# Substitutions in a nanobody against a bacterial nucleotidyltransferase domain protein

The target is a bacterial nucleotidyltransferase domain-containing protein: MTDLSITPDDLAVCRRSAQRLREQDREAEVARRAETWRLACVAAGLLRERFDATRVVVFGSLADQERSFTRWSDVDIAAWGISPADTFRALGAVMDISDAPLVNLVDVNTCTASLLETIERDGIDV

The starting binder is a nanobody (VHH): QVQLQESGGGLVQPGGSLRLSCAASGRTDGILQMSWFRQAPGKEREFVAVANWVEDSTFYADSVQGRFTVSRDDAKNTVYLQMNSLKPEDTAVYYCAILIARGPTSYAPYWGQGTQVTVSA

Here is the predicted structure of the unmutated complex.
């Protein structure tokens, strides 16, 4: 009876399994980032075509390449030029693009000055 | 977690006036704007007016410009819609809506249940 003993072959299997899980996690993050950028582009097109947005900026975790992008990360988008009459319709239309990740629209006519400063500093025009 | 209570609707003759109120209660920190919309039978809900809390400004749909005035009471988290020179075309259910910041990029809309305004001879 080999109680509590772990063979060299057992350790090797555990190591290979851990390595495979880490690689799968990295590949999943790349895929989530790519899909998330596609969603941002869809949102920008919708905002320009249906709501006359004059500028669209991606910010937050998607814009920061050094920041980890988890499966819980949202897509943060800011837009200029949306009429005050359209704010709620624009929010709804962008939210309908995806359930996961969520696409958050910041209509800059309604955002705080501190958030606008962050968007202008860190965002990527799309 | 935010409750909107509209009041002030009713039956009025053409040319008359009504004042609608919308009081927000619950977690009301972070108000960005409060708005009025309306929906007439068989039509889509349409924008009427908005009060922007951040820039302290107002904006109106063309169909009500000059007849309706939106105002606010910050102490009560309440927006008012003064409706003057009412026309039969103004007959609708009037909805209050609020946009609240719940996080840095998380803007949550809330809607009231509506109050009926009927303008008829």
């Amino acid at each position: 009876m080999t109680d509590l003993s772990i063979t060299p072959d057992d350790l090797a299997v555990c190591r290979r399994s851990a390595q495979r899980l880490r690689e799968q996690d990295r590949e999943a993050e790349v895929a989530r980032r790519a899909e998330t950028w596609r969603l941002a582009c869809v949102a920008a097109g919708l905002l320009r075509e249906r709501f006359d947005a004059t500028r669209v900026v991606v910010f937050g975790s998607l814009a920061d390449q050094e920041r980890s992008f988890t499966r819980w990360s949202d897509v943060d988008i800011a837009a200029w030029g949306i009429s005050p009459a359209d704010t709620f319709r624009a929010l709804g239309a962008v939210m309908d693009i995806s359930d996961a990740p969520l696409v958050n629209l910041v209509d800059v006519n309604t955002c705080t000055a501190s958030l606008l400063e962050t968007i202008e500093r860190d965002g990527i025009d799309v | 977690q935010v409750q909107l209570q509209e009041s002030g609707g009713g039956l009025v003759q053409p040319g008359g006036s009504l004042r609608l109120s919308c009081a927000a209660s619950g977690r009301t920190d972070g108000i960005l704007q409060m708005s009025w919309f309306r929906q007439a039978p068989g039509k889509e809900r349409e924008f009427v007016a908005v009060a922007n809390w951040v820039e302290d400004s107002t904006f109106y749909a063309d169909s009500v410009q000059g007849r309706f005035t939106v105002s606010r009471d910050d102490a009560k988290n309440t927006v008012y819609l003064q409706m003057n020179s009412l026309k039969p075309e103004d007959t609708a259910v009037y909805y209050c809506a609020i946009l609240i910041a719940r996080g840095p990029t998380s803007y949550a809309p809330y809607w009231g249940q509506g109050t009926q305004v009927t303008v008829s001879a």

Numbering runs sequentially along each chain and follows no antibody scheme. All structures and binding outcomes here come from computation, and none has been measured.

The site includes the target's helical residues Pro84, Ala85, Phe88 and Leu91, its strand residues Asp76 and Val106, and its loop residues Phe59, Asn109 and Cys111. The nanobody meets them with CDR2, CDR3 and part of its framework. Each variant is built on, and compared with, the best design so far, called the incumbent. Substitutions are always in the binder.

## 1. Ala97 to Val

The predicted grip of the Val97 variant loosens sharply. In the incumbent, this CDR3 alanine lies against target Phe88, whereas the variant has no reliable binding pose. Valine branches right next to the backbone and may need more room than the aromatic ring leaves. Ala97 stays.

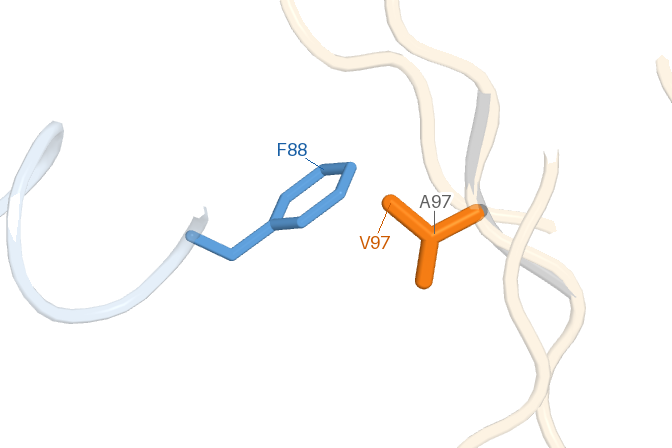
Ala97 to Val near target Phe88, with the variant laid onto the earlier design's pose, the old side chain gray, the new one orange and the target blue. In every panel, a dashed line is a polar contact in that particular model; the description keeps to bonds found in a majority of the models.

## 2. Thr105 to Val

With Val105, predicted binding stays put. The CDR3 threonine rests on target Phe59, Asp76 and Val106 and hydrogen bonds to Asp76. Valine has a similar shape but no hydroxyl, and it keeps Phe59 and Val106 while losing Asp76. The hydrogen bond therefore seems dispensable. With nothing gained, the incumbent stands.

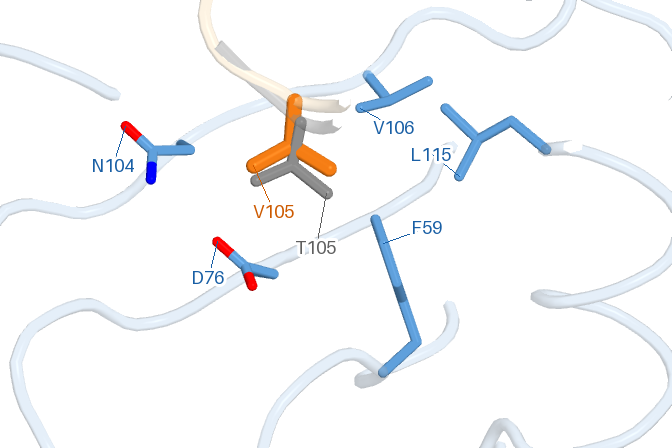
Thr105 to Val among target Phe59, Asp76 and Val106.

## 3. Ala97 to Met

The affinity expected from Met97 trails the incumbent's by a wide margin. Alanine's contact with target Phe88 again gives way to a complex that cannot be placed with confidence. Methionine is flexible and unbranched, so size looks like a better explanation than branching for both results here. Alanine is kept.

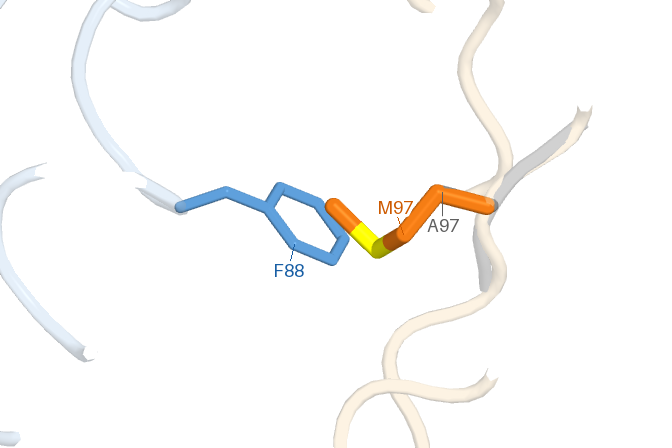
Ala97 to Met near target Phe88, with the variant laid onto the earlier design's pose.

## 4. Ile98 to Ser

The modelled interface with Ser98 is likely better than the incumbent's. Old and new side chains alike only graze target Phe88 from CDR3, but elsewhere binder Val54 gains packing against target Thr110. The benefit is probably indirect, perhaps because a smaller residue lets the loops settle differently. Ser98 is carried forward.

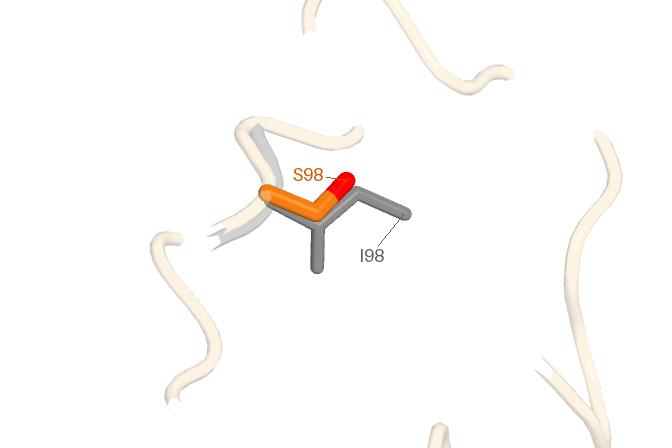
Ile98 to Ser, with no target residue near enough to be drawn.

## 5. Tyr107 to Leu

Leu107 is predicted to be strongly unfavorable for binding. The CDR3 tyrosine sits against target Val106, and with leucine no dependable pose emerges. Leucine is hydrophobic but lacks tyrosine's reach, flat ring and hydroxyl, which suggests that a nonpolar side chain alone is not enough. Tyr107 remains.

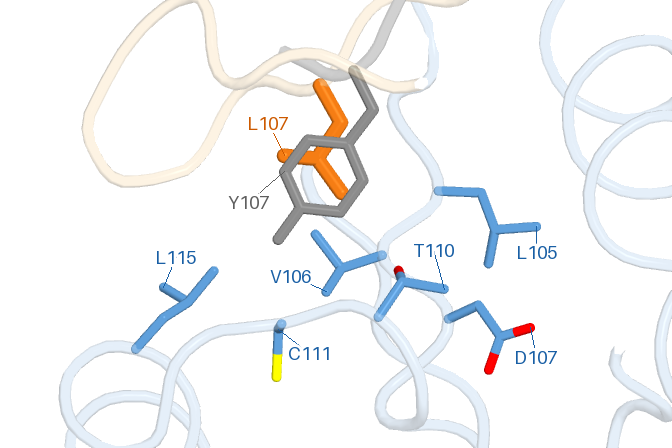
Tyr107 to Leu near target Leu105, Val106 and Cys111.

## 6. Thr105 to Arg

With Arg105, predicted affinity is severely compromised. Like threonine, arginine touches target Phe59 and Asp76, and it forms a salt bridge with the aspartate. However, it loses target Val106 and brings its positive charge close to target Arg67. Repulsion may outweigh the new ion pair, a reason to check the neighbors of any acidic residue before pairing with it. The substitution is dropped.

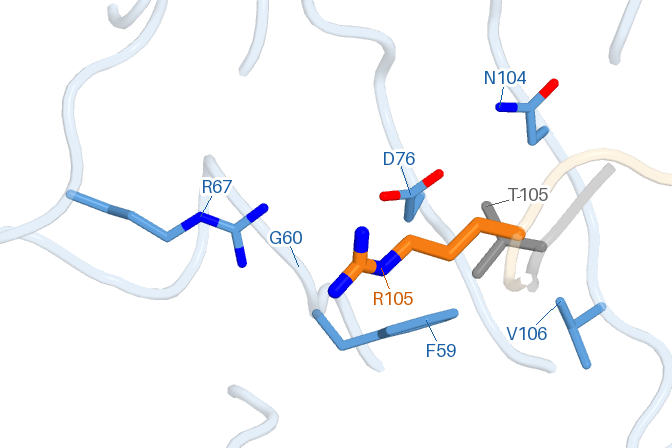
Thr105 to Arg beside target Phe59, Arg67 and Asp76.

## 7. Glu55 to Arg

The Arg55 variant tightens its predicted grip on the target. In CDR2, glutamate simply rests against target Asn109. Arginine keeps that contact and adds hydrogen bonds to the backbone of target Val108 and Asn109. Its guanidinium group can donate to backbone carbonyls, as a carboxylate cannot, which plausibly explains the gain. Arg55 joins Ser98 in the incumbent.

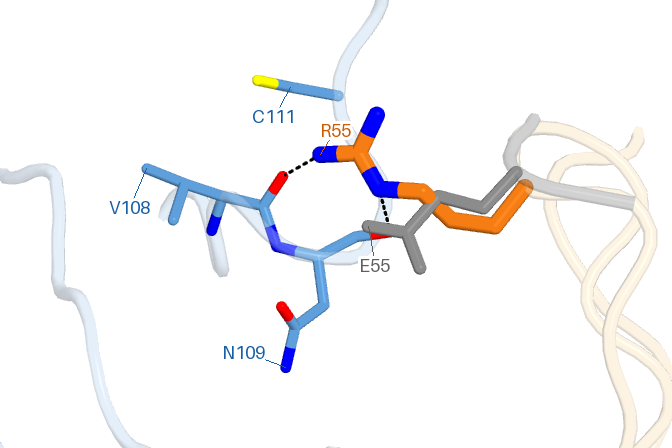
Glu55 to Arg beside target Val108, Asn109 and Cys111.

## 8. Ser98 to Ala

Computed binding holds steady with Ala98. Alanine, like serine, makes only glancing contact with target Phe88. Since the hydroxyl can go without cost, the earlier gain probably owes more to removing isoleucine's bulk than to adding polarity. Ser98 is retained.

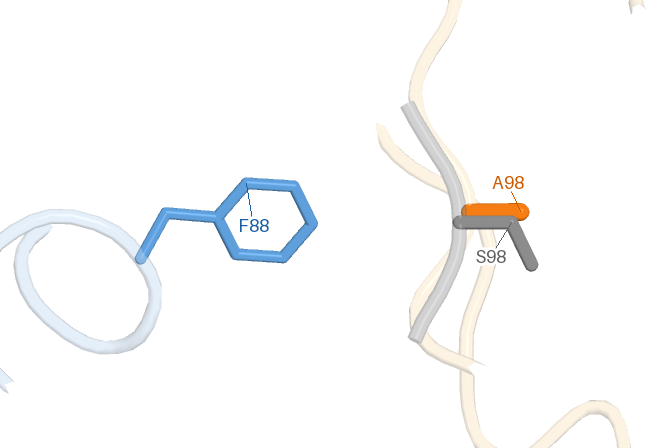
Ser98 to Ala near target Phe88.

## 9. Thr105 to Pro

The affinity predicted for Pro105 roughly equals the incumbent's. Proline preserves threonine's packing on target Phe59 and Asp76 but cannot hydrogen bond to the aspartate. That bond again appears optional, and the loop seems to accept proline's restricted backbone. Threonine stays.

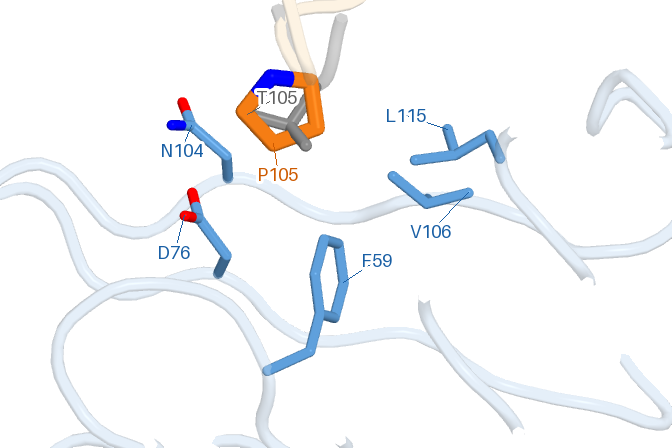
Thr105 to Pro among target Phe59, Asp76 and Val106.

## 10. Ser35 to Thr

With Thr35, the modelled interface is likely about as good as the incumbent's. This CDR1 position just brushes target Phe88 with either side chain. The added methyl group apparently fits without finding anything useful to pack against, and Ser35 is left in place.

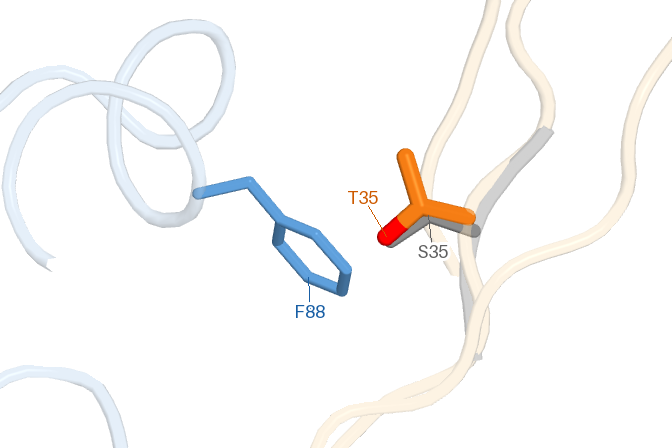
Ser35 to Thr near target Phe88.

## 11. Phe59 to Val

Binder Val59 is predicted to be neutral for binding. The CDR2 phenylalanine lies on target Pro84, and valine does too, while the binder's framework Phe47 also comes into contact with that proline. A smaller hydrophobic residue seems sufficient, possibly helped by its neighbor. The incumbent is unchanged.

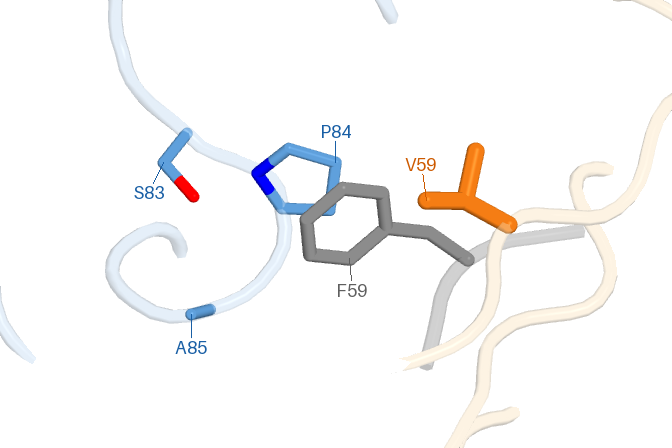
Binder Phe59 to Val beside target Ser83, Pro84 and Ala85.

## 12. Leu32 to Ala

With Ala32, expected affinity is improved. The CDR1 leucine hardly reaches target Thr110, and alanine has no stable target contact at all. Elsewhere, binder Phe37 gains packing on target Arg89, binder Val50 on target Pro84, and binder Val54 on target Cys111. Meanwhile binder Thr105 stops packing on target Asp76, and binder Tyr107 leaves target Val106.

Trimming the leucine may let the nanobody seat itself a little differently, in a trade that is favorable overall. Ala32 is carried forward with Arg55 and Ser98.

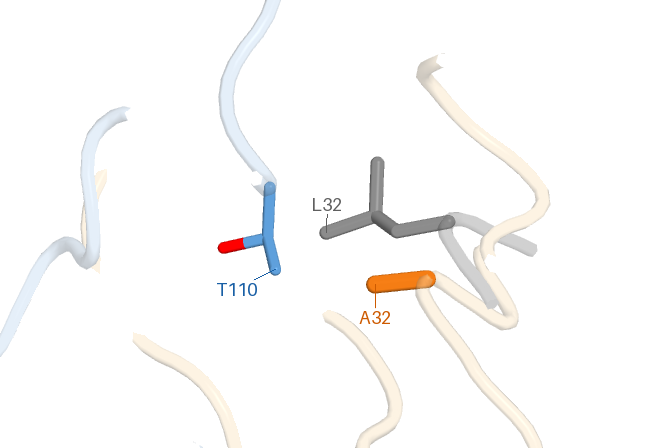
Leu32 to Ala near target Thr110.

## 13. Tyr107 to Asn

The modelled grip of the Asn107 variant loosens. Tyrosine now packs against target Leu91, whereas the short, polar asparagine only skims target Thr110. The contacts just gained by binder Phe37, Val50 and Val54 also disappear. Taken with the leucine result, this suggests that the large aromatic side chain helps hold the wider interface in place. Tyr107 is kept.

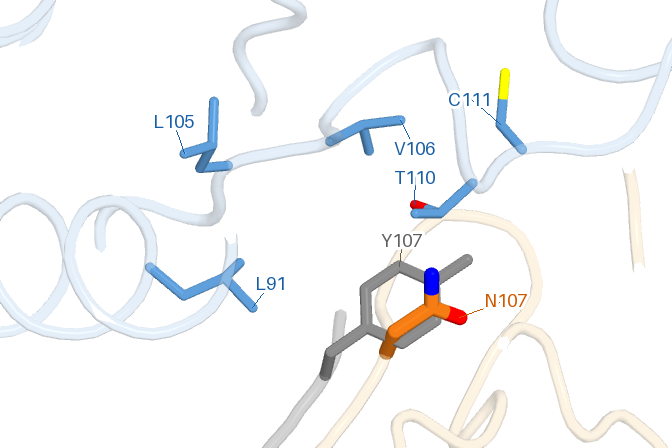
Tyr107 to Asn near target Leu91, Val106 and Thr110.

## 14. Phe59 to Tyr

Predicted binding stays level with binder Tyr59. Both rings cover target Pro84 and Ala85. Binder Arg55 picks up a hydrogen bond to the backbone of target Asn109, but without a clear overall benefit. As with valine, the position seems tolerant so long as Pro84 is covered. Phenylalanine remains.

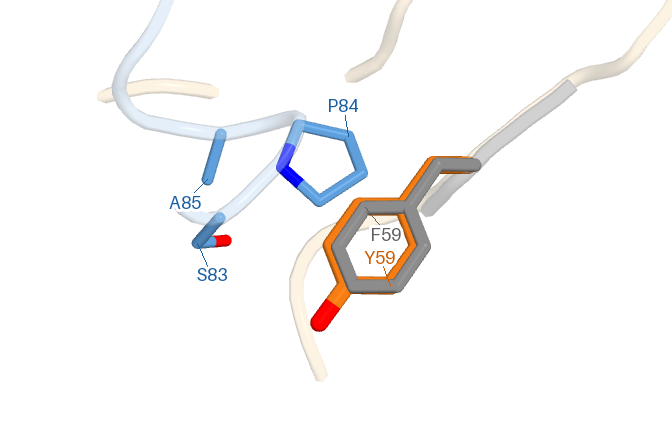
Binder Phe59 to Tyr beside target Ser83, Pro84 and Ala85.

## 15. Pro109 to Trp

The affinity computed for Trp109 falls far short of the incumbent's. The CDR3 proline nestles against target Phe88, Leu91 and Met95. Tryptophan touches target Thr87 and Phe88 instead, and the pose shifts. Binder Phe37 loses target Phe88 and Arg89, and binder Val50 loses target Pro84. The indole is probably too large for this spot, and proline's hold on the loop shape may be missed too. Pro109 stays.

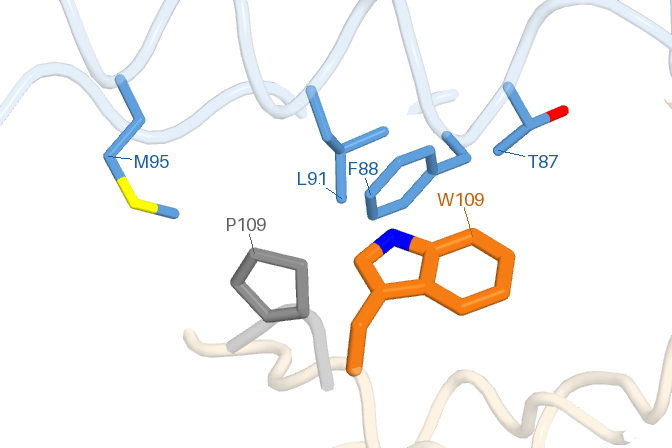
Pro109 to Trp among target Thr87, Phe88, Leu91 and Met95.

## 16. Thr105 to Phe

The modelled interface with Phe105 is likely on a par with the incumbent's. Threonine now packs on target Phe59 and Leu115 and hydrogen bonds to target Asp76. Phenylalanine packs against all of them without that bond, and binder Arg102 gains a hydrogen bond to target Asn104. A large residue can fit, which points to charge more than bulk as arginine's problem. Thr105 is retained.

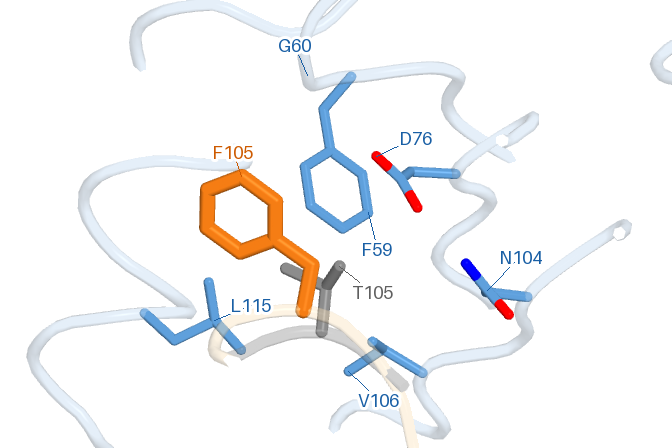
Thr105 to Phe among target Phe59, Asp76 and Leu115.

## 17. Thr105 to Val

Val105, now tested alongside Ala32, Arg55 and Ser98, is again predicted to be neutral for binding. It keeps threonine's contacts with target Phe59 and Leu115 and gives up the hydrogen bond to Asp76. The tolerance seen earlier survives the rearranged interface, and the incumbent stands.

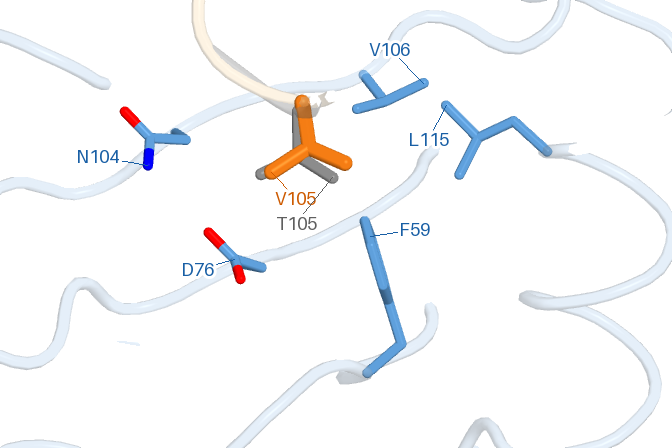
Thr105 to Val among target Phe59, Asp76 and Leu115.

## The final design

The best design overall carries Leu32 to Ala, Glu55 to Arg and Ile98 to Ser: QVQLQESGGGLVQPGGSLRLSCAASGRTDGIAQMSWFRQAPGKEREFVAVANWVRDSTFYADSVQGRFTVSRDDAKNTVYLQMNSLKPEDTAVYYCASLIARGPTSYAPYWGQGTQVTVSA

It is predicted to bind far better than the starting nanobody, and its interface is modelled with confidence.

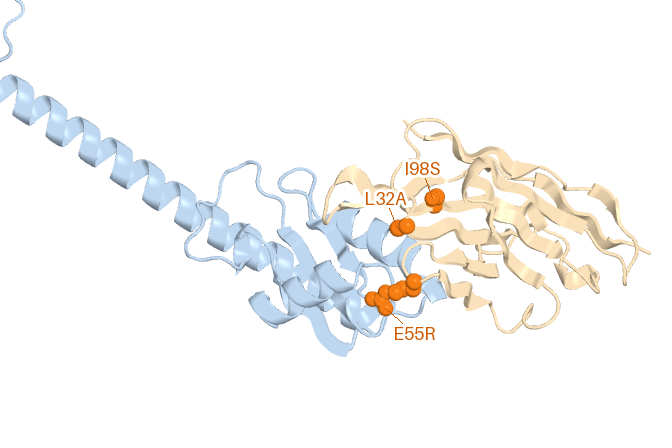
The whole final complex, with the target pale blue, the binder pale orange and the side chains that differ from the start shown as orange spheres.

## What this target wants from a binder

The predictions favor close hydrophobic packing around target Phe88 and Leu91. Binder Phe37, Ala97, Leu99, Pro109 and Trp111 surround Phe88, while Leu99, Tyr107 and Pro109 meet Leu91. Of these, the positions tested prefer what they already have: tiny alanine at 97, aromatic tyrosine at 107 and compact proline at 109.

Along the target loop from Val108 to Thr112, the models favor hydrogen bond donors that reach the backbone. In the final design, binder Arg55 bonds to Val108 and Cys111 and binder Asn52 to Asn109, with binder Val54 packing alongside. Small side chains are favored at binder positions 32 and 98, which seem to act indirectly.

Other binder positions are more forgiving. Position 59 accepts phenylalanine, tyrosine or valine over target Pro84, position 35 takes serine or threonine, and position 105 takes any of the uncharged residues tried. The changes the predictions advise against are added bulk at 97 or 109, loss of the tyrosine at 107, and a positive charge at 105, close to target Arg67.